# A nanobody against a DUF968 domain-containing protein

The surface this nanobody covers is made of loops and neighbouring helices on a DUF968 domain-containing protein from a Caulobacteraceae bacterium. It mixes aliphatic and aromatic side chains with polar and charged ones.

Target sequence: MVAHPKLNPIRDRKYLDWLRTQPCLIEGIKGENVEPCHISTMGKGIKSSDDECIPLFHHHHAKAHSLGEVRYLFDHLPLPVLRRMLKLYAKQLYQEYKRETN

Starting nanobody: QVQLQESGGGLVQAGDSLRLSCAASGRTDSIISMGWFRQAPGKEREFVAGIGWLSGIAHYADFVKGRFTISRDNVKNTVYLQMNSLKPEDTAVYYCAANVRLTRDILSDNYDYWGQGTQVTVSS

Folding the sequences together gives this model.
Amino acid sequence: MVAHPKLNPIRDRKYLDWLRTQPCLIEGIKGENVEPCHISTMGKGIKSSDDECIPLFHHHHAKAHSLGEVRYLFDHLPLPVLRRMLKLYAKQLYQEYKRETN
Amino acid sequence: QVQLQESGGGLVQAGDSLRLSCAASGRTDSIISMGWFRQAPGKEREFVAGIGWLSGIAHYADFVKGRFTISRDNVKNTVYLQMNSLKPEDTAVYYCAANVRLTRDILSDNYDYWGQGTQVTVSS
């Protein structure tokens, strides 16, 4: 099962403003230049849903756009962050299994 | 649950060097960052240095001015604070701390887990 397809993208300015107050996912510190970075699979200039944003310092965000967000993040995110992402995906697969075998 | 144990404190003279160690145990695979804080008698606890656990990106308080270096050993699950050119004003209890939550700022004093502290005394 695809958990909550993005047929109706979320636009939530308050959430994006909250992300600016959070630590950069790479550096682990807060700062004025932390901004929301949409993880895009749609090509340049098209933003994904706001609930698919991570907080990055501007220089990381700019480089991620230039080099490809997934490659850049894989190269720079701490392993515990990557592990948590894998666990979320694993839980989604388990729920799909339970739904299909019930 | 992460347990932290500091070591390496002691009495030294101004200008000396000292290396603090903090060994982490328990759920160490959940650690996002670690830091060192210090508290002198009658003062608030203050940030000294912090490090992202995998990235190795270090952050320092302004008063460090290149005298201290934070580093890590992922094999030993240990973080170090190398303190050079020590001054009497560096006298304090030094605390190791660890964050396991992404909403925690390395520079803030609200870390998730704390050690018991190790005394550093710098005589003139």
């Amino acid at each position: 099962m695809v958990a909550h397809p993005k047929l109706n993208p979320i636009r939530d300015r308050k959430y994006l403003d909250w992300l600016r107050t959070q630590p950069c996912l790479i550096e682990g510190i807060k700062g004025e230049n932390v901004e929301p970075c949409h993880i895009s699979t749609m090509g340049k200039g098209i933003k994904s849903s706001d609930d698919e944003c991570i907080p990055l310092f501007h220089h990381h965000h700019a480089k991620a756009h230039s080099l490809g967000e997934v490659r850049y993040l894989f190269d720079h995110l701490p392993l515990p962050v990557l592990r948590r992402m894998l666990k979320l995906y694993a839980k989604q697969l388990y729920q799909e299994y339970k739904r299909e075998t019930n | 649950q992460v347990q932290l144990q500091e070591s390496g404190g002691g009495l030294v003279q101004a200008g000396d060097s000292l290396r603090l160690s903090c060994a982490a145990s328990g759920r160490t695979d959940s650690i996002i960052s670690m830091g060192w804080f210090r508290q002198a008698p009658g003062k608030e606890r203050e940030f000294v240095a912090g490090i992202g656990w995998l990235s190795g990106i270090a952050h320092y308080a302004d008063f460090v001015k290149g005298r201290f270096t934070i580093s890590r050993d992922n094999v030993k699950n240990t973080v170090y604070l190398q303190m050079n050119s020590l001054k009497p004003e560096d006298t304090a209890v030094y605390y190791c701390a660890a964050n396991v939550r992404l909403t925690r700022d390395i520079l803030s004093d609200n870390y998730d887990y704390w050690g018991q502290g190790t005394q550093v005394t710098v005589s003139s």

Every structure and every change in binding here is predicted; none is measured. Numbering runs sequentially along each chain, without an antibody scheme. Substitutions are always in the binder, and each mutant is built on the running best and compared with it.

## CDR1 and CDR3

We begin with alanine in place of Ser30 in CDR1 and valine in place of Leu107 in CDR3. The starting design has no reliable placement on the target, so neither old residue has assignable contacts. With this pair, the predicted hold on the target loosens. The mutant cannot be placed either, which leaves the decline unexplained, and the starting design stays.

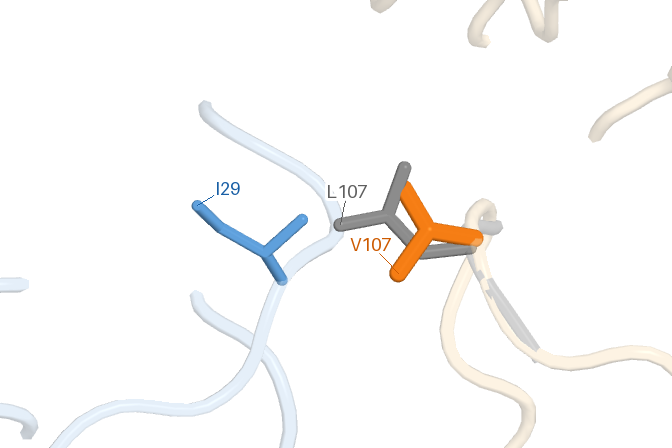
Valine in place of Leu107 near target Ile29, with the old side chain gray, the new one orange and target residues blue. The close-ups each come from a single predicted structure, whose polar contacts are dashed; a bond that most other predictions lack is treated as absent in the text.

Next come serine in place of Asp29 and valine in place of Ile32, both in CDR1 and again without known partners. This mutant's predicted grip is tighter than before, and it becomes the running best. The binder now settles into a defined position, yet neither Ser29 nor Val32 keeps a consistent contact with the target. Any benefit of the lost charge or the smaller side chain is presumably indirect, perhaps through loop shape.

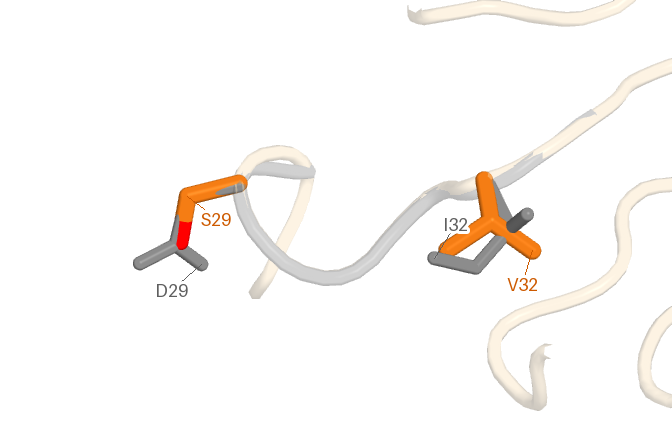
Serine in place of Asp29 and valine in place of Ile32, with no target residue near enough to draw.

## CDR2 and CDR3 against the target's helices and loops

In CDR3 we now have valine in place of Leu102 and lysine in place of Thr103. Leu102 rests against target Gln92 and Leu93. Thr103 lies against target Trp18, Gln22 and Glu96 and hydrogen-bonds to target Glu100, and both binder residues bond to Glu96 through their backbones. Predicted affinity shows a large decline from the running best. No dependable pose remains. Lysine might seem suited to the nearby glutamates, but it may be too long for a site that holds threonine.

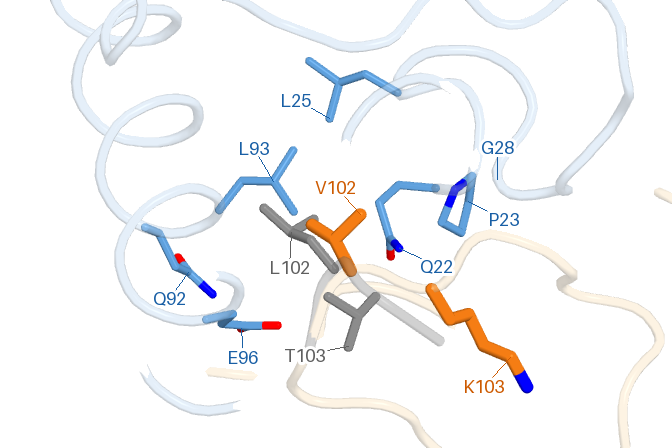
Valine in place of Leu102 and lysine in place of Thr103, near target Gln22, Gln92, Leu93 and Glu96.

Leucine in place of Ile57 in CDR2 comes with arginine in place of Asp105 in CDR3. Ile57 touches target Ile26, while Asp105 lies along target Ile29 and Lys30 and hydrogen-bonds to the Lys30 backbone. The model estimates that the pair greatly diminishes binding. The new contacts are unresolved, but arginine would put a positive charge beside a lysine and could not accept a backbone hydrogen bond as aspartate can.

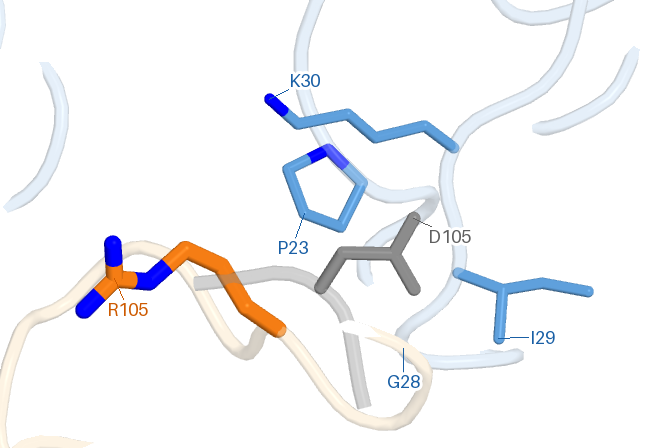
Arginine in place of Asp105, near target Pro23, Gly28, Ile29 and Lys30.

Another mutant has glycine in place of Ser29, which has no lasting target contact, and valine in place of Leu102, which meets target Gln92 and Leu93. Once both are in the sequence, affinity is expected to be much lower. The binder loses its defined position. Valine may fall short of the helix, although a more flexible CDR1 could also contribute.

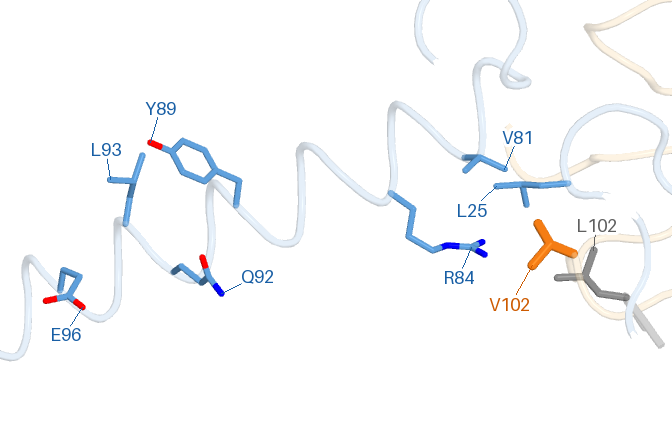
Valine in place of Leu102, near target Tyr89, Gln92, Leu93 and Glu96.

Isoleucine in place of Leu54 is paired with lysine in place of Thr103. Leu54, in CDR2, sits against target Phe74 and Tyr89, and Thr103 against target Trp18, Gln22 and Glu96. With these substitutions, the modelled hold loosens sharply. No clear complex emerges. Lysine may again be the difficulty, or isoleucine's branch near the backbone may fit the aromatic rings poorly.

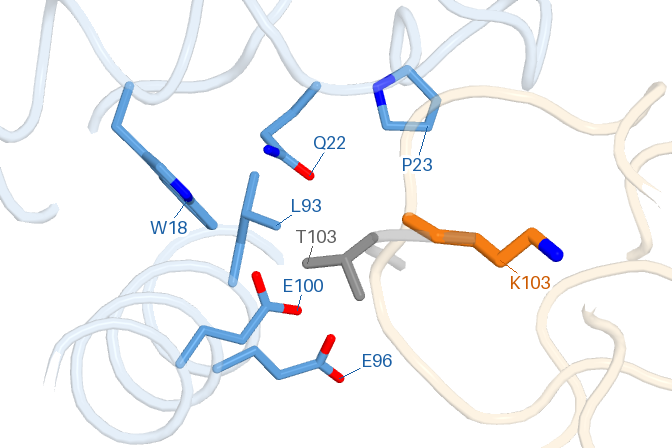
Lysine in place of Thr103, near target Trp18, Gln22, Glu96 and Glu100.

Lysine in place of Thr103 also appears with serine in place of Asp105. The old residues hydrogen-bond to the target's Glu96 and Glu100 and to its Lys30 backbone, respectively. This mutant's computed grip is far looser than before. Its placement is uncertain, plausibly because CDR3 is disturbed at both the helix and the loop, with serine too short to stand in for aspartate.

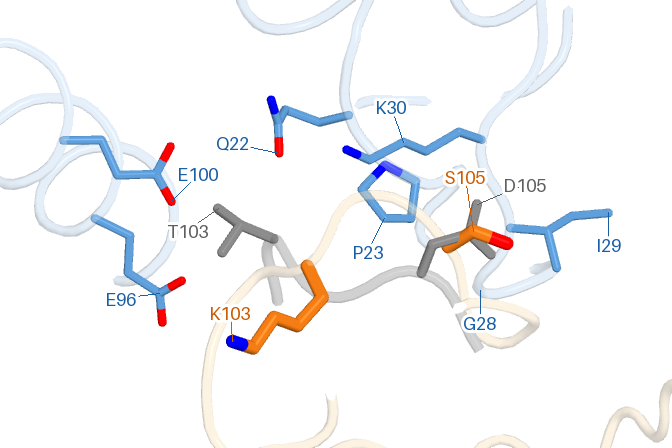
Lysine in place of Thr103 and serine in place of Asp105, near target Gln22, Ile29, Lys30 and Glu96.

Now take valine in place of Ile57, the neighbour of target Ile26, and glycine in place of Ser108, a CDR3 residue with no regular partner. Predicted affinity declines from the running best. There is no trustworthy pose to inspect, but valine offers less hydrophobic surface, and glycine may make CDR3 more mobile.

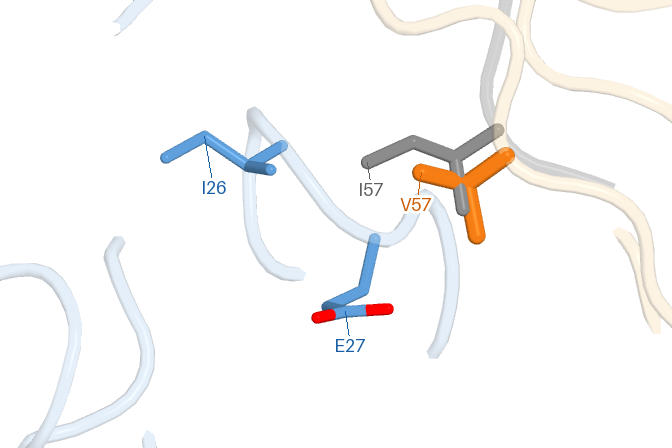
Valine in place of Ile57, near target Ile26 and Glu27.

Tryptophan in place of Asp105 and histidine in place of Ile106 alter adjacent CDR3 positions. Asp105 meets target Ile29 and Lys30, while Ile106 lies on target Gly28, joined to it by a backbone-to-backbone hydrogen bond. Our model estimates that binding is greatly diminished. It cannot settle on new contacts. Two rings may simply be too bulky where the main chains approach so closely.

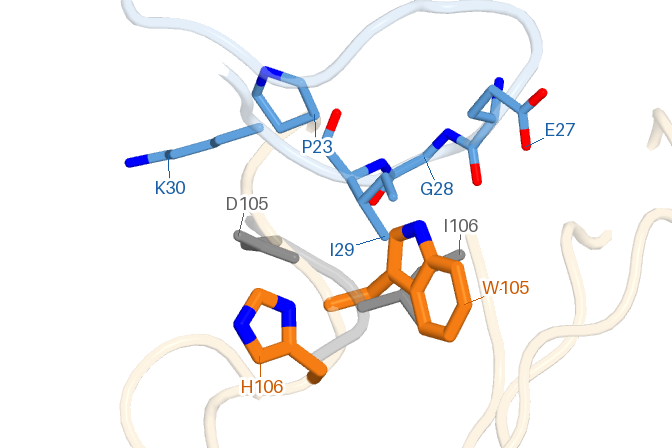
Tryptophan in place of Asp105 and histidine in place of Ile106, near target Gly28, Ile29 and Lys30.

Threonine in place of Ala58 accompanies serine in place of Thr103. Ala58, in CDR2, makes no stable contact, whereas Thr103 is set among target Trp18, Gln22 and Glu96. Once these are in, predicted affinity is lower. The pose becomes uncertain. Serine keeps the hydroxyl but loses the methyl, which suggests that threonine's packing matters, though added bulk at position 58 could equally be responsible.

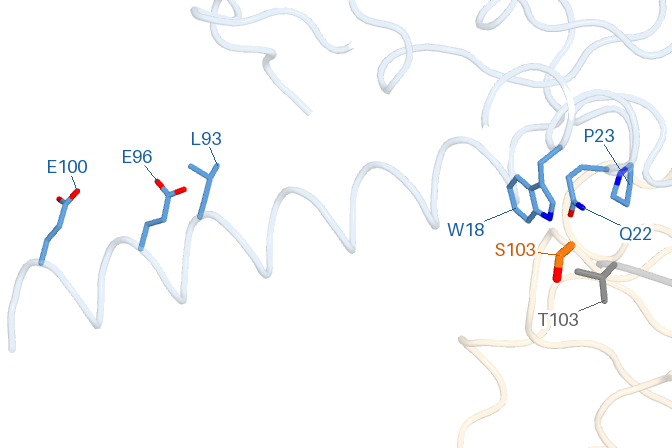
Serine in place of Thr103, near target Trp18, Gln22, Glu96 and Glu100.

The next pair is tyrosine in place of Leu54 and serine in place of Arg101. Leu54 contacts target Phe74 and Tyr89, and Arg101 in CDR3 only grazes target Glu96. With this pair, the predicted hold loosens. No reliable arrangement is found. Tyrosine may be too large for leucine's place, and serine gives up any attraction to the glutamate.

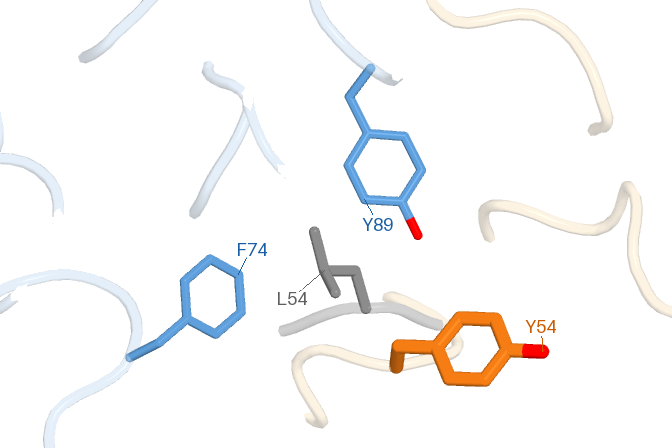
Tyrosine in place of Leu54, near target Phe74 and Tyr89.

## Polar contacts at the target's loop backbone and Glu96

Isoleucine in place of Ser55 comes with serine in place of Leu102. Ser55, in CDR2, hydrogen-bonds to the backbone of target Ile26, and Leu102 covers target Gln92 and Leu93. The mutant's modelled grip is much looser than before. It has no settled pose, and both changes are plausible causes: one removes a bonding hydroxyl, the other a hydrophobic contact with the helix.

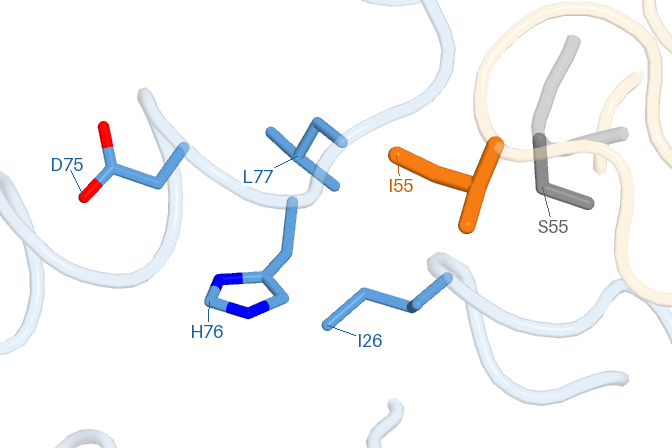
Isoleucine in place of Ser55, near target Ile26, Asp75, His76 and Leu77.

Isoleucine in place of Ser55 is then combined with valine in place of Thr103. The old side chains hydrogen-bond to the target's Ile26 backbone and Glu100, respectively. Computed affinity falls far below the running best. The contacts can no longer be assigned. Valine keeps roughly the shape of threonine, so lost hydroxyls are a reasonable suspect, as is crowding at position 55.

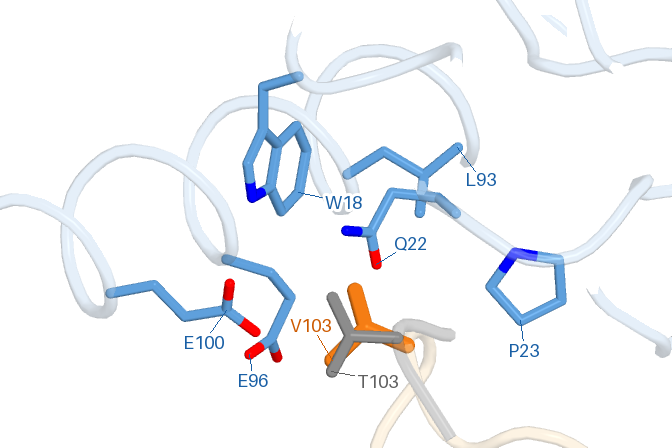
Valine in place of Thr103, near target Trp18, Gln22, Glu96 and Glu100.

Consider tyrosine in place of His59 with glutamate in place of Asp105. His59, in CDR2, bonds to the backbone of target Glu27 and leans on that residue and target Ile29; Asp105 bonds to the backbone of target Lys30. The model estimates that these severely diminish binding. The binder's position is left undefined. Since glutamate preserves the charge, the likelier problem is reach, as either longer side chain could overshoot its backbone partner.

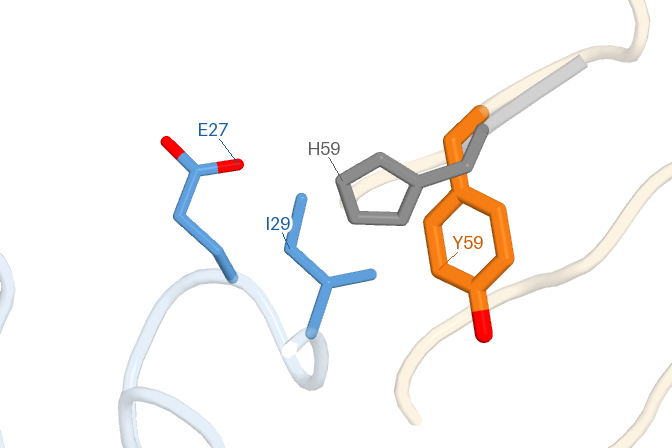
Tyrosine in place of His59, near target Glu27 and Ile29.

Isoleucine in place of Val32 restores a starting residue, alongside leucine in place of Arg101. Val32 has no persistent target contact, and Arg101 just brushes target Glu96. Once both are present, affinity is predicted to be far lower. No convincing pose survives, and such sparse contacts do not explain so large a loss. Loop conformation or arginine's charge may be involved.

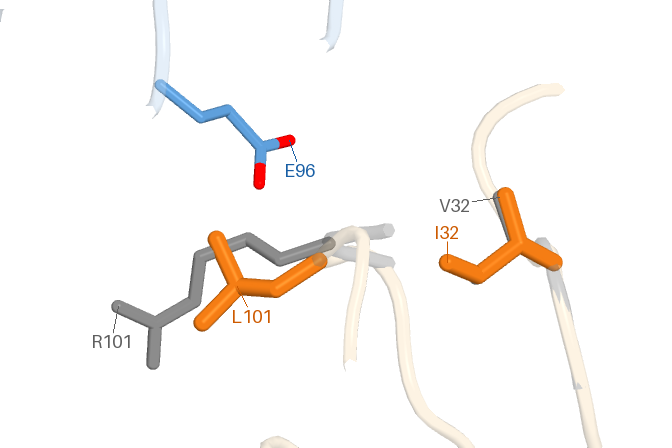
Leucine in place of Arg101 and isoleucine in place of Val32, with target Glu96.

Asparagine in place of Gly52 in CDR2 comes with aspartate in place of Asn110 in CDR3. Neither old residue touches the target consistently. With these substitutions, the predicted hold tightens greatly, and the mutant becomes the running best. Asn52 hydrogen-bonds to the backbones of target Leu25 and Ile26 and rests against target Glu27, while binder Leu102 gains a contact with target Tyr89. Asp110 still has no steady partner. The asparagine amide probably fills a gap and satisfies exposed backbone groups, although its effect cannot be separated from that of Asp110.

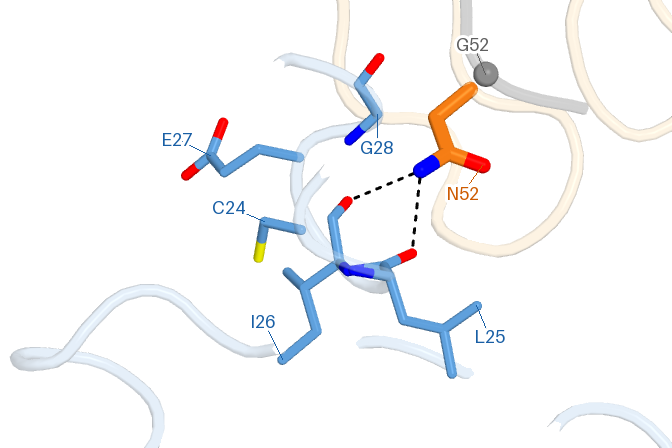
Asparagine in place of Gly52, near target Cys24, Leu25, Ile26, Glu27 and Gly28.

## Side-chain packing around the target's Leu25 and Ile26

On this background we have valine in place of Ile57 and leucine in place of Arg101. Ile57 now lies against target Ile26 and Glu27, and Arg101 against target Glu96. This mutant's predicted grip is far looser than before. It cannot be positioned with confidence. Trimming isoleucine may weaken packing on the loop, while leucine offers the glutamate no complementary charge.

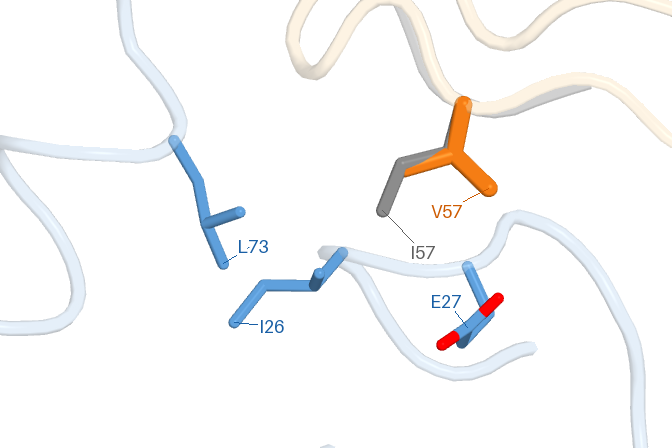
Valine in place of Ile57, near target Ile26, Glu27 and Leu73.

Serine in place of Leu54 is paired with threonine in place of Asp105. Leu54 nestles among target Leu25, Phe74 and Tyr89, and Asp105 keeps its contacts with target Ile29 and Lys30. Predicted affinity drops steeply from the running best. The new interface is unresolved, but serine would probably leave the hydrophobic patch uncovered, and threonine may not reproduce aspartate's bond to the backbone.

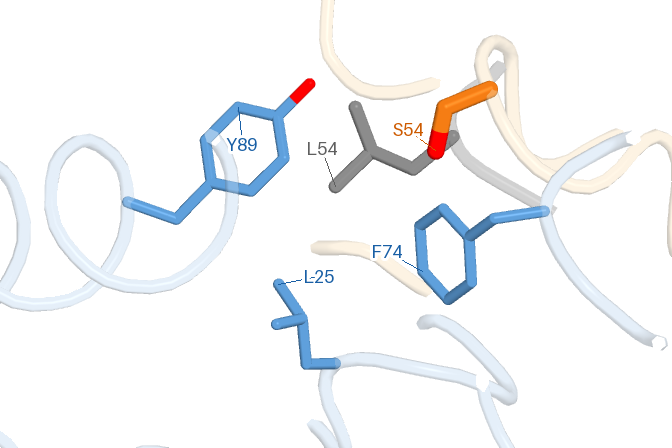
Serine in place of Leu54, near target Leu25, Phe74 and Tyr89.

## The whole interface

The best design overall carries serine in place of Asp29, valine in place of Ile32, asparagine in place of Gly52 and aspartate in place of Asn110. It is predicted to bind far better than the start, with a confidently modelled interface.

Final nanobody: QVQLQESGGGLVQAGDSLRLSCAASGRTSSIVSMGWFRQAPGKEREFVAGINWLSGIAHYADFVKGRFTISRDNVKNTVYLQMNSLKPEDTAVYYCAANVRLTRDILSDDYDYWGQGTQVTVSS

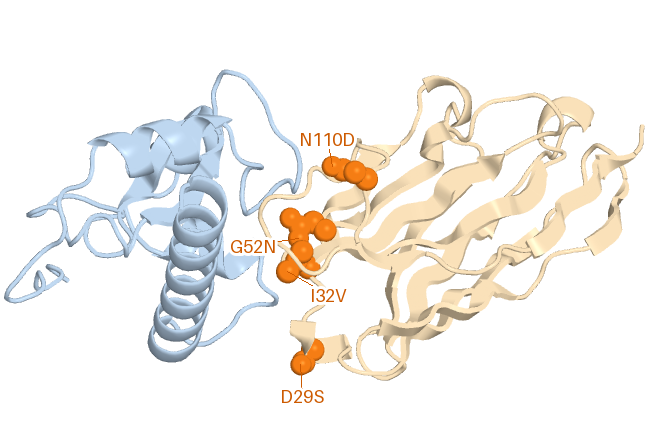
The whole final complex, with the target pale blue, the binder pale orange and side chains that differ from the start as orange spheres.

The predictions favor a binder that hydrogen-bonds along the target's backbone from Leu25 to Lys30. Binder Asn52, Ser55, His59 and Asp105 do this with compact polar side chains, and Ile106 uses its own backbone. Beside them, the aliphatic binder residues Ile57 and Leu107 cover target Ile26 and Ile29, respectively.

Around that loop, the predictions favor leucine at binder position 54 against target Leu25, Phe74 and Tyr89, and leucine at 102 against target Tyr89, Gln92 and Leu93. They also favor arginine at 101 beside target Glu96 and threonine at 103 against target Trp18, Gln22 and Glu96. In the final model, these residues contribute through packing.

The substitutions to avoid, by the same predictions, are those that reshape or shorten the aliphatic contacts, make positions 55 or 101 hydrophobic, or put larger rings at 59 or 106. Replacing Thr103 or Asp105 is also disfavored, even with a close relative. Because every mutant carries a pair of substitutions, these preferences for single positions remain inferences. Together they favor keeping the fitted side chains and adding a small polar one where the target's backbone lies within reach.